The target is a BT4734/BF3469 family protein from Bacteroides.

Target sequence: MIVAMETSTAKHEPFLISEFPDVRSKKPRDIPFACFIGRIRGDDFKAHTLNYRRLAAQPDRKAEAQALKGRTPCVVTAGTCRGGHAVRNLTSYSGLLCIDLDHTDGRTDEIVRRVSTLPWVVAAFRSISGNGLKVVAR

Starting minibinder sequence: NIEELFKKYKNVTFDPKSKSFKKVKKELEEELKKNGLKVSFDEDDDEDVKFQKLLGMALLKLYFGDKAKEFSQ

Modelled complex:
């Protein structure tokens, strides 16, 4: 399940972040953070995520799953980059901080409800594996 | 209290070469260890990802107290 939320303090400037077509790319595109969240809330990644999880559940296909994960579009939430997908390549800061909660499977919905009440949380969404949660703070 | 510590760490500048980033990350690791919380890192995690995972455990400690150990490690 991919769960995304966005708080509506919409008077603020858009948070610009770099999106990469895959983890090896050195040619990012700068997009508003809301655009990335809209793609997650839609079904843009649904089929890719289901394929990853199907392969990862089979012990003899984990290498295929890892290769598929490497072709997943990804972002640097902290800002915009020149060059590859790494914080050291930041050329501007978005003011956003990603918080990575691991091993939340089974309690993810409870955690999402709790973090949704915090005024500094702008989004939360599941990891591609479904076993963790990403919380984006302002 | 842990909420104030979390707010302090949340405001750290993301320059992984800076001494202040490395110092704050180490302080957060030590604080979590004092609370009996272990954070596992994957082999390929770079320094910003490690920091994000440390913050995740701190948030879990804030919400779940001693039950935060169930999330991991």
């Amino acid at each position: 399940m991919i769960v995304a939320m966005e708080t509506s303090t919409a008077k603020h400037e858009p948070f610009l972040i770099s999106e990469f077509p895959d983890v090896r790319s050195k040619k990012p595109r700068d997009i508003p953070f809301a655009c990335f969240i809209g793609r997650i809330r839609g079904d843009d990644f649904k089929a890719h995520t289901l394929n990853y999880r199907r392969l990862a559940a089979q012990p003899d296909r984990k290498a295929e799953a890892q290769a598929l994960k490497g072709r997943t579009p990804c972002v640097v939430t902290a800002g915009t980059c020149r060059g590859g997908h790494a914080v050291r390549n930041l050329t501007s800061y978005s003011g956003l901080l990603c918080i990575d909660l691991d091993h939340t499977d089974g309690r993810t919905d409870e955690i999402v409800r709790r973090v949704s009440t915090l005024p500094w949380v702008v989004a939360a969404f599941r990891s591609i594996s479904g076993n963790g949660l990403k919380v984006v703070a302002r | 209290n842990i909420e104030e510590l979390f707010k302090k760490y949340k405001n750290v500048t993301f320059d992984p070469k800076s001494k202040s980033f490395k110092k704050v990350k180490k302080e957060l690791e030590e604080e979590l260890k004092k609370n009996g919380l272990k954070v596992s890192f994957d082999e390929d995690d770079d320094e910003d990802v490690k920091f994000q995972k440390l913050l995740g455990m701190a948030l879990l400690k804030l919400y779940f107290g001693d039950k935060a150990k169930e999330f991991s490690q």

Every structure and every change in binding described here is a computational prediction, and none has been confirmed by measurement.

The first step, F6L/L55Y, is predicted to destabilize the complex relative to the starting sequence, which remains the working design. F6 in the binder's first helix rests against target I99 and W120, and L55 in its third helix meets L97 and I99. Shrinking one side chain and enlarging the other may spoil their shared fit around I99, but the variant cannot be placed reliably enough to tell.

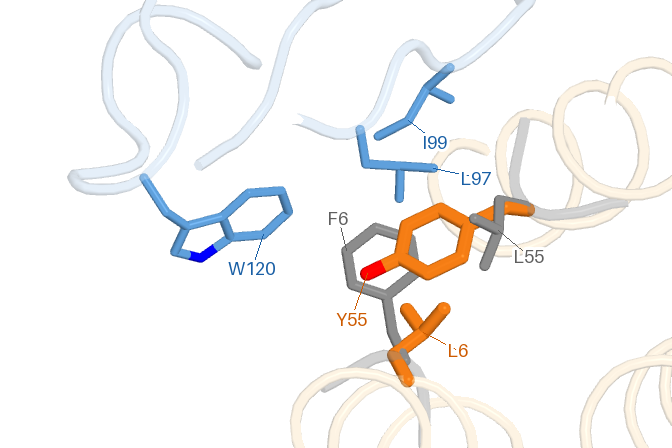
F6L and L55Y near target L97, I99 and W120, with old side chains gray, new ones orange and target residues blue. These views use one predicted model apiece and draw its polar contacts as dashes; some don't hold up in repeat predictions, and the text doesn't count them.

F6L/G56A is predicted to destabilize the complex greatly, again leaving the binding mode uncertain. Binder G56, in helix 3, only grazes target I99, D100 and L101. Even a methyl group might crowd that spot, though the loss of the F6 ring could equally be responsible.

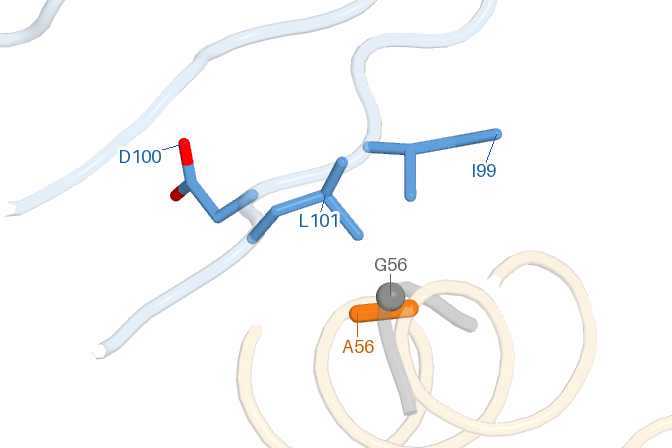
G56A beside target I99, D100 and L101.

With L55Y/F71H, the model predicts a large destabilization and finds no dependable arrangement for the pair. In the working design, F71 of binder helix 4 lies against target T104, R107 and I111. Histidine is smaller and more polar and may cover that surface poorly, but its effect cannot be separated from that of L55Y.

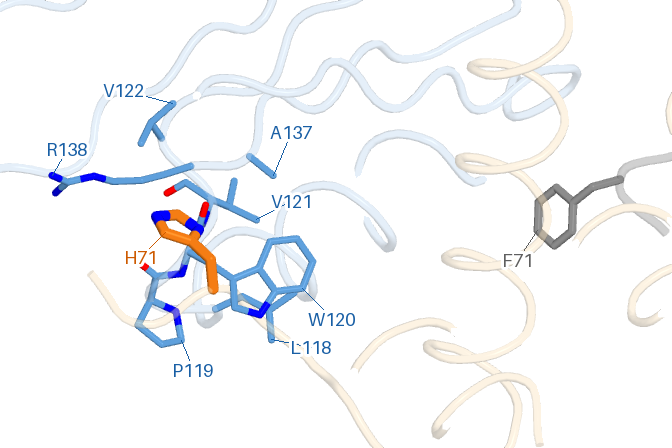
F71H, with the variant overlaid on the earlier design's pose and target L118, W120 and R138 among the residues drawn.

F64V alone is predicted to destabilize the complex severely. The phenylalanine reaches from binder helix 3 to E110 and I111 on a target helix. Valine has less reach and is a poorer helix former, so either packing or helix stability could suffer; the variant's placement is too uncertain to say which.

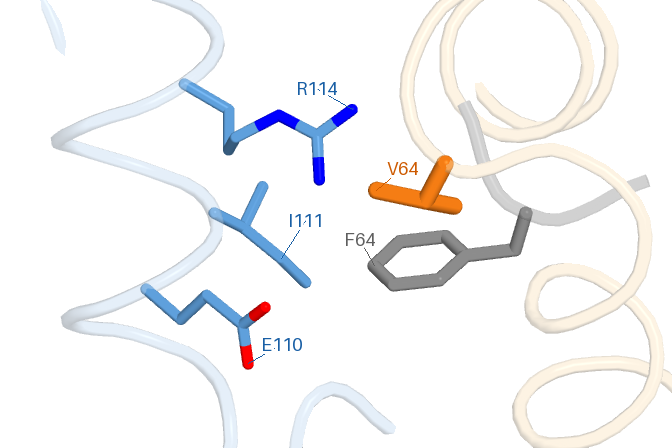
F64V opposite target E110, I111 and R114.

The next step, F14I, is predicted to stabilize the complex and becomes the working design. In this binder loop, phenylalanine contacts target A78 and L97, whereas isoleucine merely brushes V87, L90 and Y93. The lighter contacts do not explain the gain, although the smaller side chain might let the loop settle more comfortably.

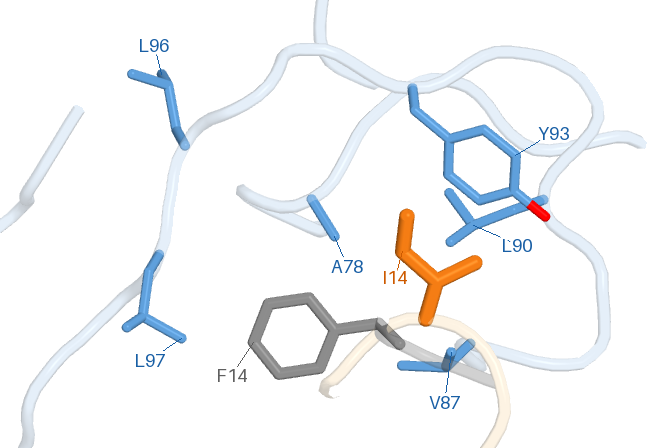
F14I among target A78, V87, L90, Y93 and L97.

T13L/Y63L brings a further predicted stabilization, and both substitutions are carried forward. Binder T13, in the same loop, has no lasting contact, while leucine there reaches target L97. In helix 3, L63 gives up tyrosine's contact with V115 but still lies against R114 and keeps the backbone hydrogen bond to it. Binder L59 shifts from target L101 to I99, and K53 gains a salt bridge to target D102, though binder D42 also nears that like charge. The added hydrophobic contact and salt bridge plausibly help, but neither substitution can be credited alone.

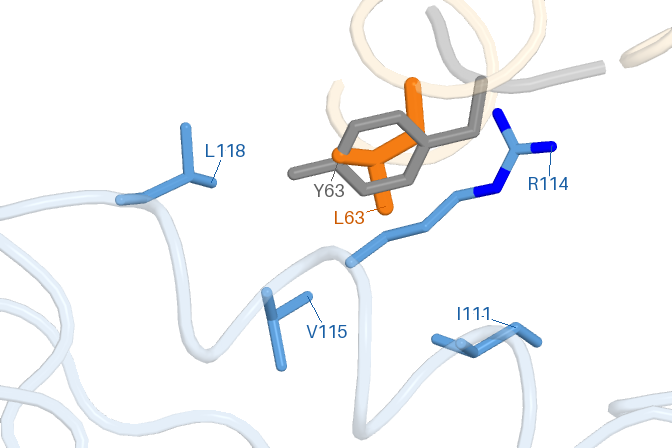
Y63L beside target I111, R114, V115 and L118.

Q52E is predicted to leave the stability of the complex essentially unchanged and is not kept. Either residue in binder helix 3 sits against target C98 and forms a backbone-to-backbone hydrogen bond with D100. That bond needs no particular side chain, which may be why the new charge is tolerated.

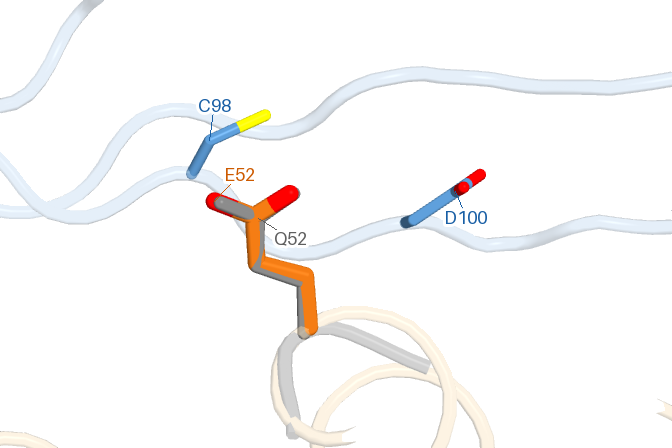
Q52E next to target C98 and D100.

For K10E/L63E, the prediction is a sharp destabilization. K10, in binder helix 1, lies along target G95 and R138 and hydrogen-bonds to their backbones; glutamate loses those bonds and only skims L97 and R138. E63 retains the R114 contacts and reaches L118, but brings a carboxylate toward a hydrophobic side chain without forming a salt bridge to the arginine. Both substitutions could be costly.

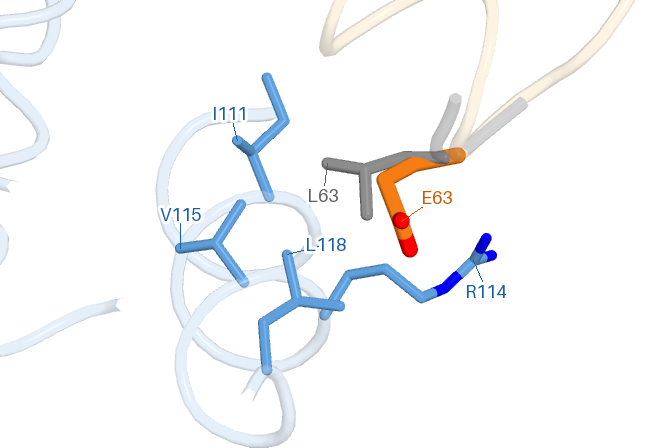
L63E near target I111, R114, V115 and L118.

K10E/P16N is also predicted to destabilize the complex, though less severely. Neither new binder residue keeps a persistent contact, so the K10 hydrogen bonds disappear along with the light touch of loop residue P16 on target V87. Removing proline may also loosen the loop.

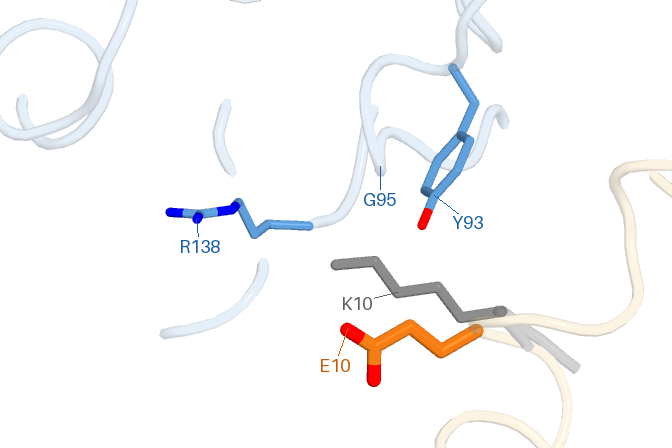
K10E near target Y93, G95 and R138.

A large destabilization is predicted for K10P/K53F, whose position on the target is unresolved. Proline cannot supply lysine's side-chain hydrogen bonds and may distort binder helix 1. In helix 3, phenylalanine replaces a lysine that lies across target D100 and D102 and pairs with the latter, removing a charge well suited to that acidic patch.

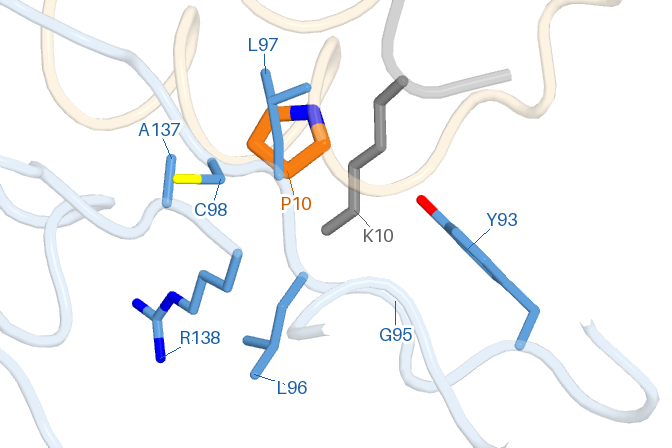
K10P, with the variant overlaid on the earlier design's pose, near target Y93, G95, L97 and R138.

K10L/L59F is predicted to destabilize the complex substantially. Binder L10 trades the hydrogen bonds to target G95 and R138 for contact with L97. In helix 3, F59 keeps leucine's partners, I99 and V135, and adds V115 and L118. The wider hydrophobic contact does not rescue the pair, perhaps because the ring fits awkwardly or because losing lysine outweighs it.

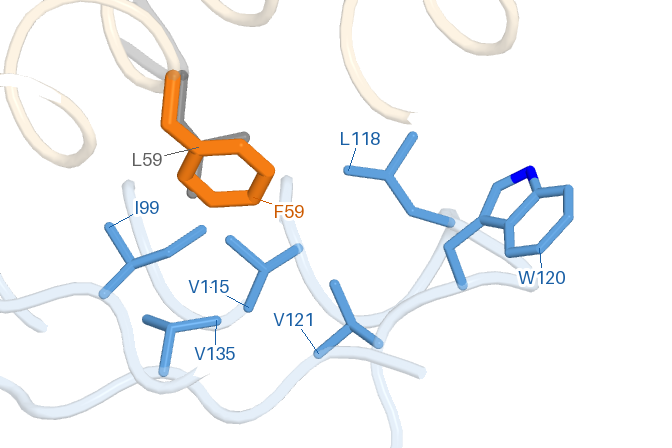
L59F among target I99, V115, L118, W120 and V135.

D48E/V49K, in binder helix 3, is predicted to stabilize the complex, and both substitutions join the working design. E48 contacts target V87 just as aspartate does. V49 has no steady partner, whereas lysine forms a salt bridge with target D100, despite approaching the like charge of K134. That bridge is the likeliest source of the gain, though glutamate's greater helix propensity could contribute.

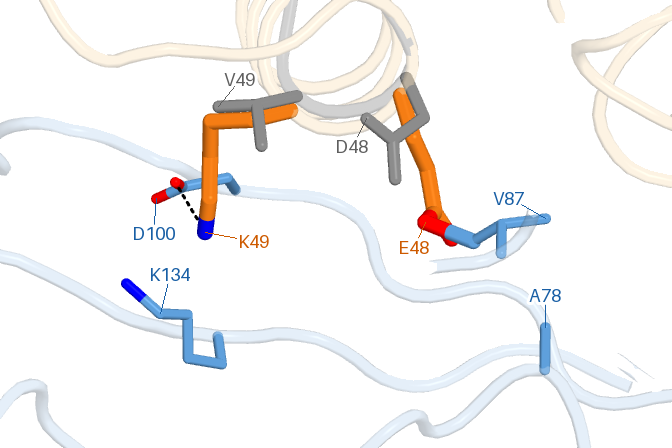
D48E and V49K with target A78, V87, D100 and K134.

The step G56S/L63F is predicted to destabilize the complex strongly. Binder S56 adds a hydrogen bond to the backbone of target D100, and F63 extends beyond R114 to V115 and L118. Meanwhile, binder K49 switches its salt bridge from D100 to D102, and P16 leaves target V87. Since tyrosine is accommodated at 63 in the starting design, I suspect crowding at 56, where alanine also appears in a poor variant, but neither case isolates it.

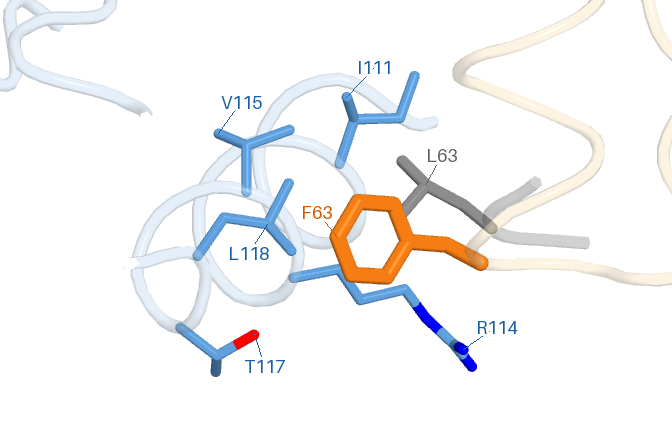
L63F beside target I111, R114, V115 and L118.

K10A/L13T carries a predicted destabilization. In the current working design, binder K10 rests against target W120 and L13 against Y93. Alanine only glances off L97, and the restored threonine has no stable contact. Binder L62 picks up W120, apparently without making up for the two shortened side chains.

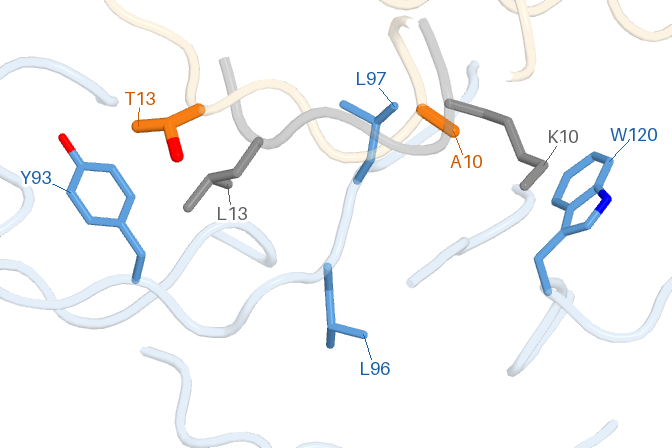
K10A and L13T near target Y93, L96, L97 and W120.

L59V/L63G is predicted to destabilize the complex by a wide margin. Binder V59 keeps target I99 but exchanges V135 for V115 and W120, while G63 loses the hydrogen bond to R114 and scarcely reaches that residue. Binder L13 and P16 also lose their partners. Both substitutions remove hydrophobic bulk and favor a helix less than leucine does, which probably unsettles helix 3.

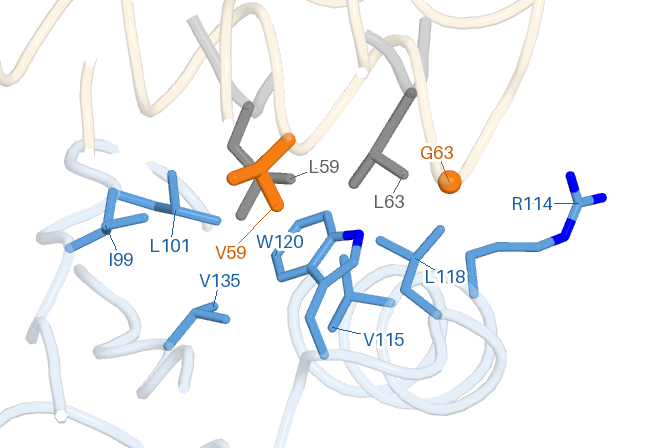
L59V and L63G facing target I99, R114, V115, L118, W120 and V135.

For S40H/L55Y, the predicted destabilization is large. Binder loop residue S40 is only just in reach of target D102, and histidine makes no lasting contact. Y55 meets L97 and I99 as leucine does, but binder P16 slips off V87 and K53 no longer lies against D102. Tyrosine at 55 has now fared poorly with three different companion substitutions, suggesting that its bulk disturbs the seating of helix 3.

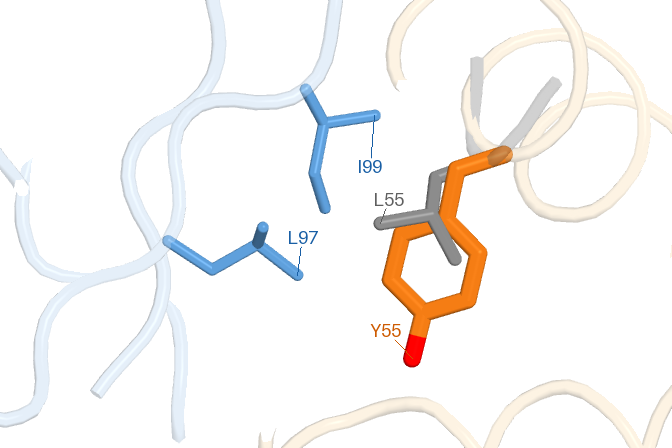
L55Y against target L97 and I99.

K53L/L60V is predicted to destabilize the complex. Binder L53 still lies over target D100 and D102 but cannot form the salt bridge, and the shorter V60 holds L101 while losing I111. Each substitution thus removes an interaction from helix 3, and both may contribute.

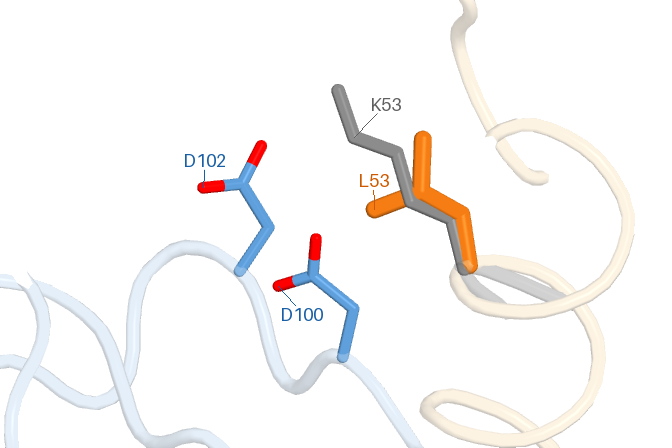
K53L opposite target D100 and D102.

The single substitution F71Y is predicted to destabilize the complex. The ring still meets target R107 and I111 but loses T104, and binder K53 loses its close packing against D102. The added hydroxyl gains no hydrogen bond to the target and may nudge the ring out of place.

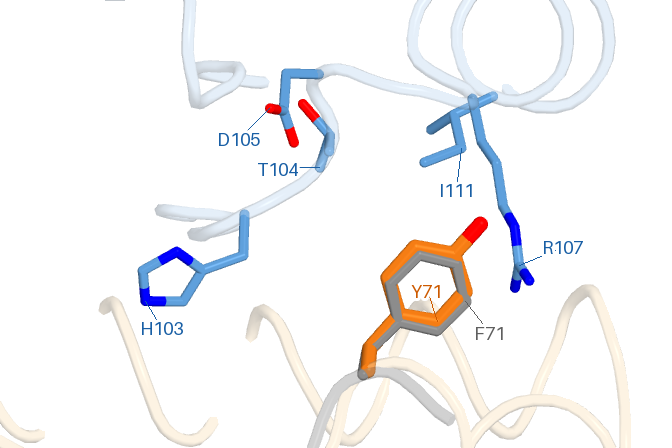
F71Y near target H103, T104, D105, R107 and I111.

The best design overall carries T13L/F14I/D48E/V49K/Y63L. It is predicted to form a far more stable complex than the starting design, with a confidently modelled interface.

Final sequence: NIEELFKKYKNVLIDPKSKSFKKVKKELEEELKKNGLKVSFDEDDDEEKKFQKLLGMALLKLLFGDKAKEFSQ

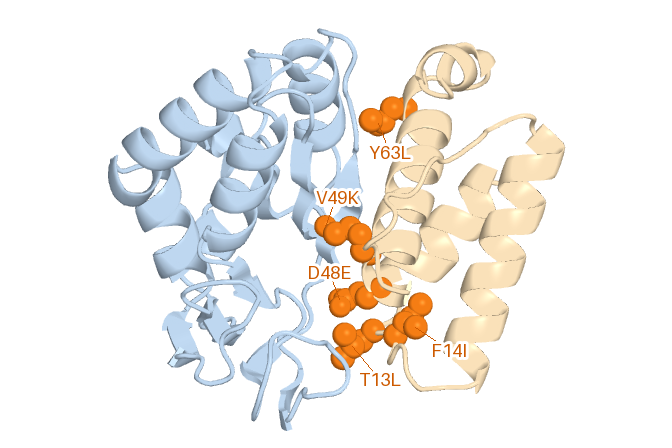
The final complex, with the target pale blue, the binder pale orange and side chains that differ from the start shown as orange spheres.

The predictions favor a binder that lays well-fitted hydrophobic side chains across this target. Binder leucines 55, 59 and 60 cover target L97, I99, L101, I111 and V135, with F6 against I99 and W120 and L63 against R114. Phenylalanines 64 and 71 flank target I111 and have the most direct support, since valine at 64 and tyrosine at 71 are each unfavorable alone. In the loop after helix 1, isoleucine is preferred to phenylalanine at 14, and leucine at 13 supplies a contact that threonine lacks.

Around this core, the favored design has lysines 49 and 53 pairing with target D100 and D102, E70 pairing with R107, and a backbone hydrogen bond from position 52, which accepts glutamine or glutamate. Lysine at 10 and glycine at 56 look worth keeping, although they are only ever replaced alongside another residue. With the same caution, the predictions argue against aromatic residues at 55 and 59, shorter side chains at 59 and 60, glutamate or glycine at 63, and loss of the positive charge at 53.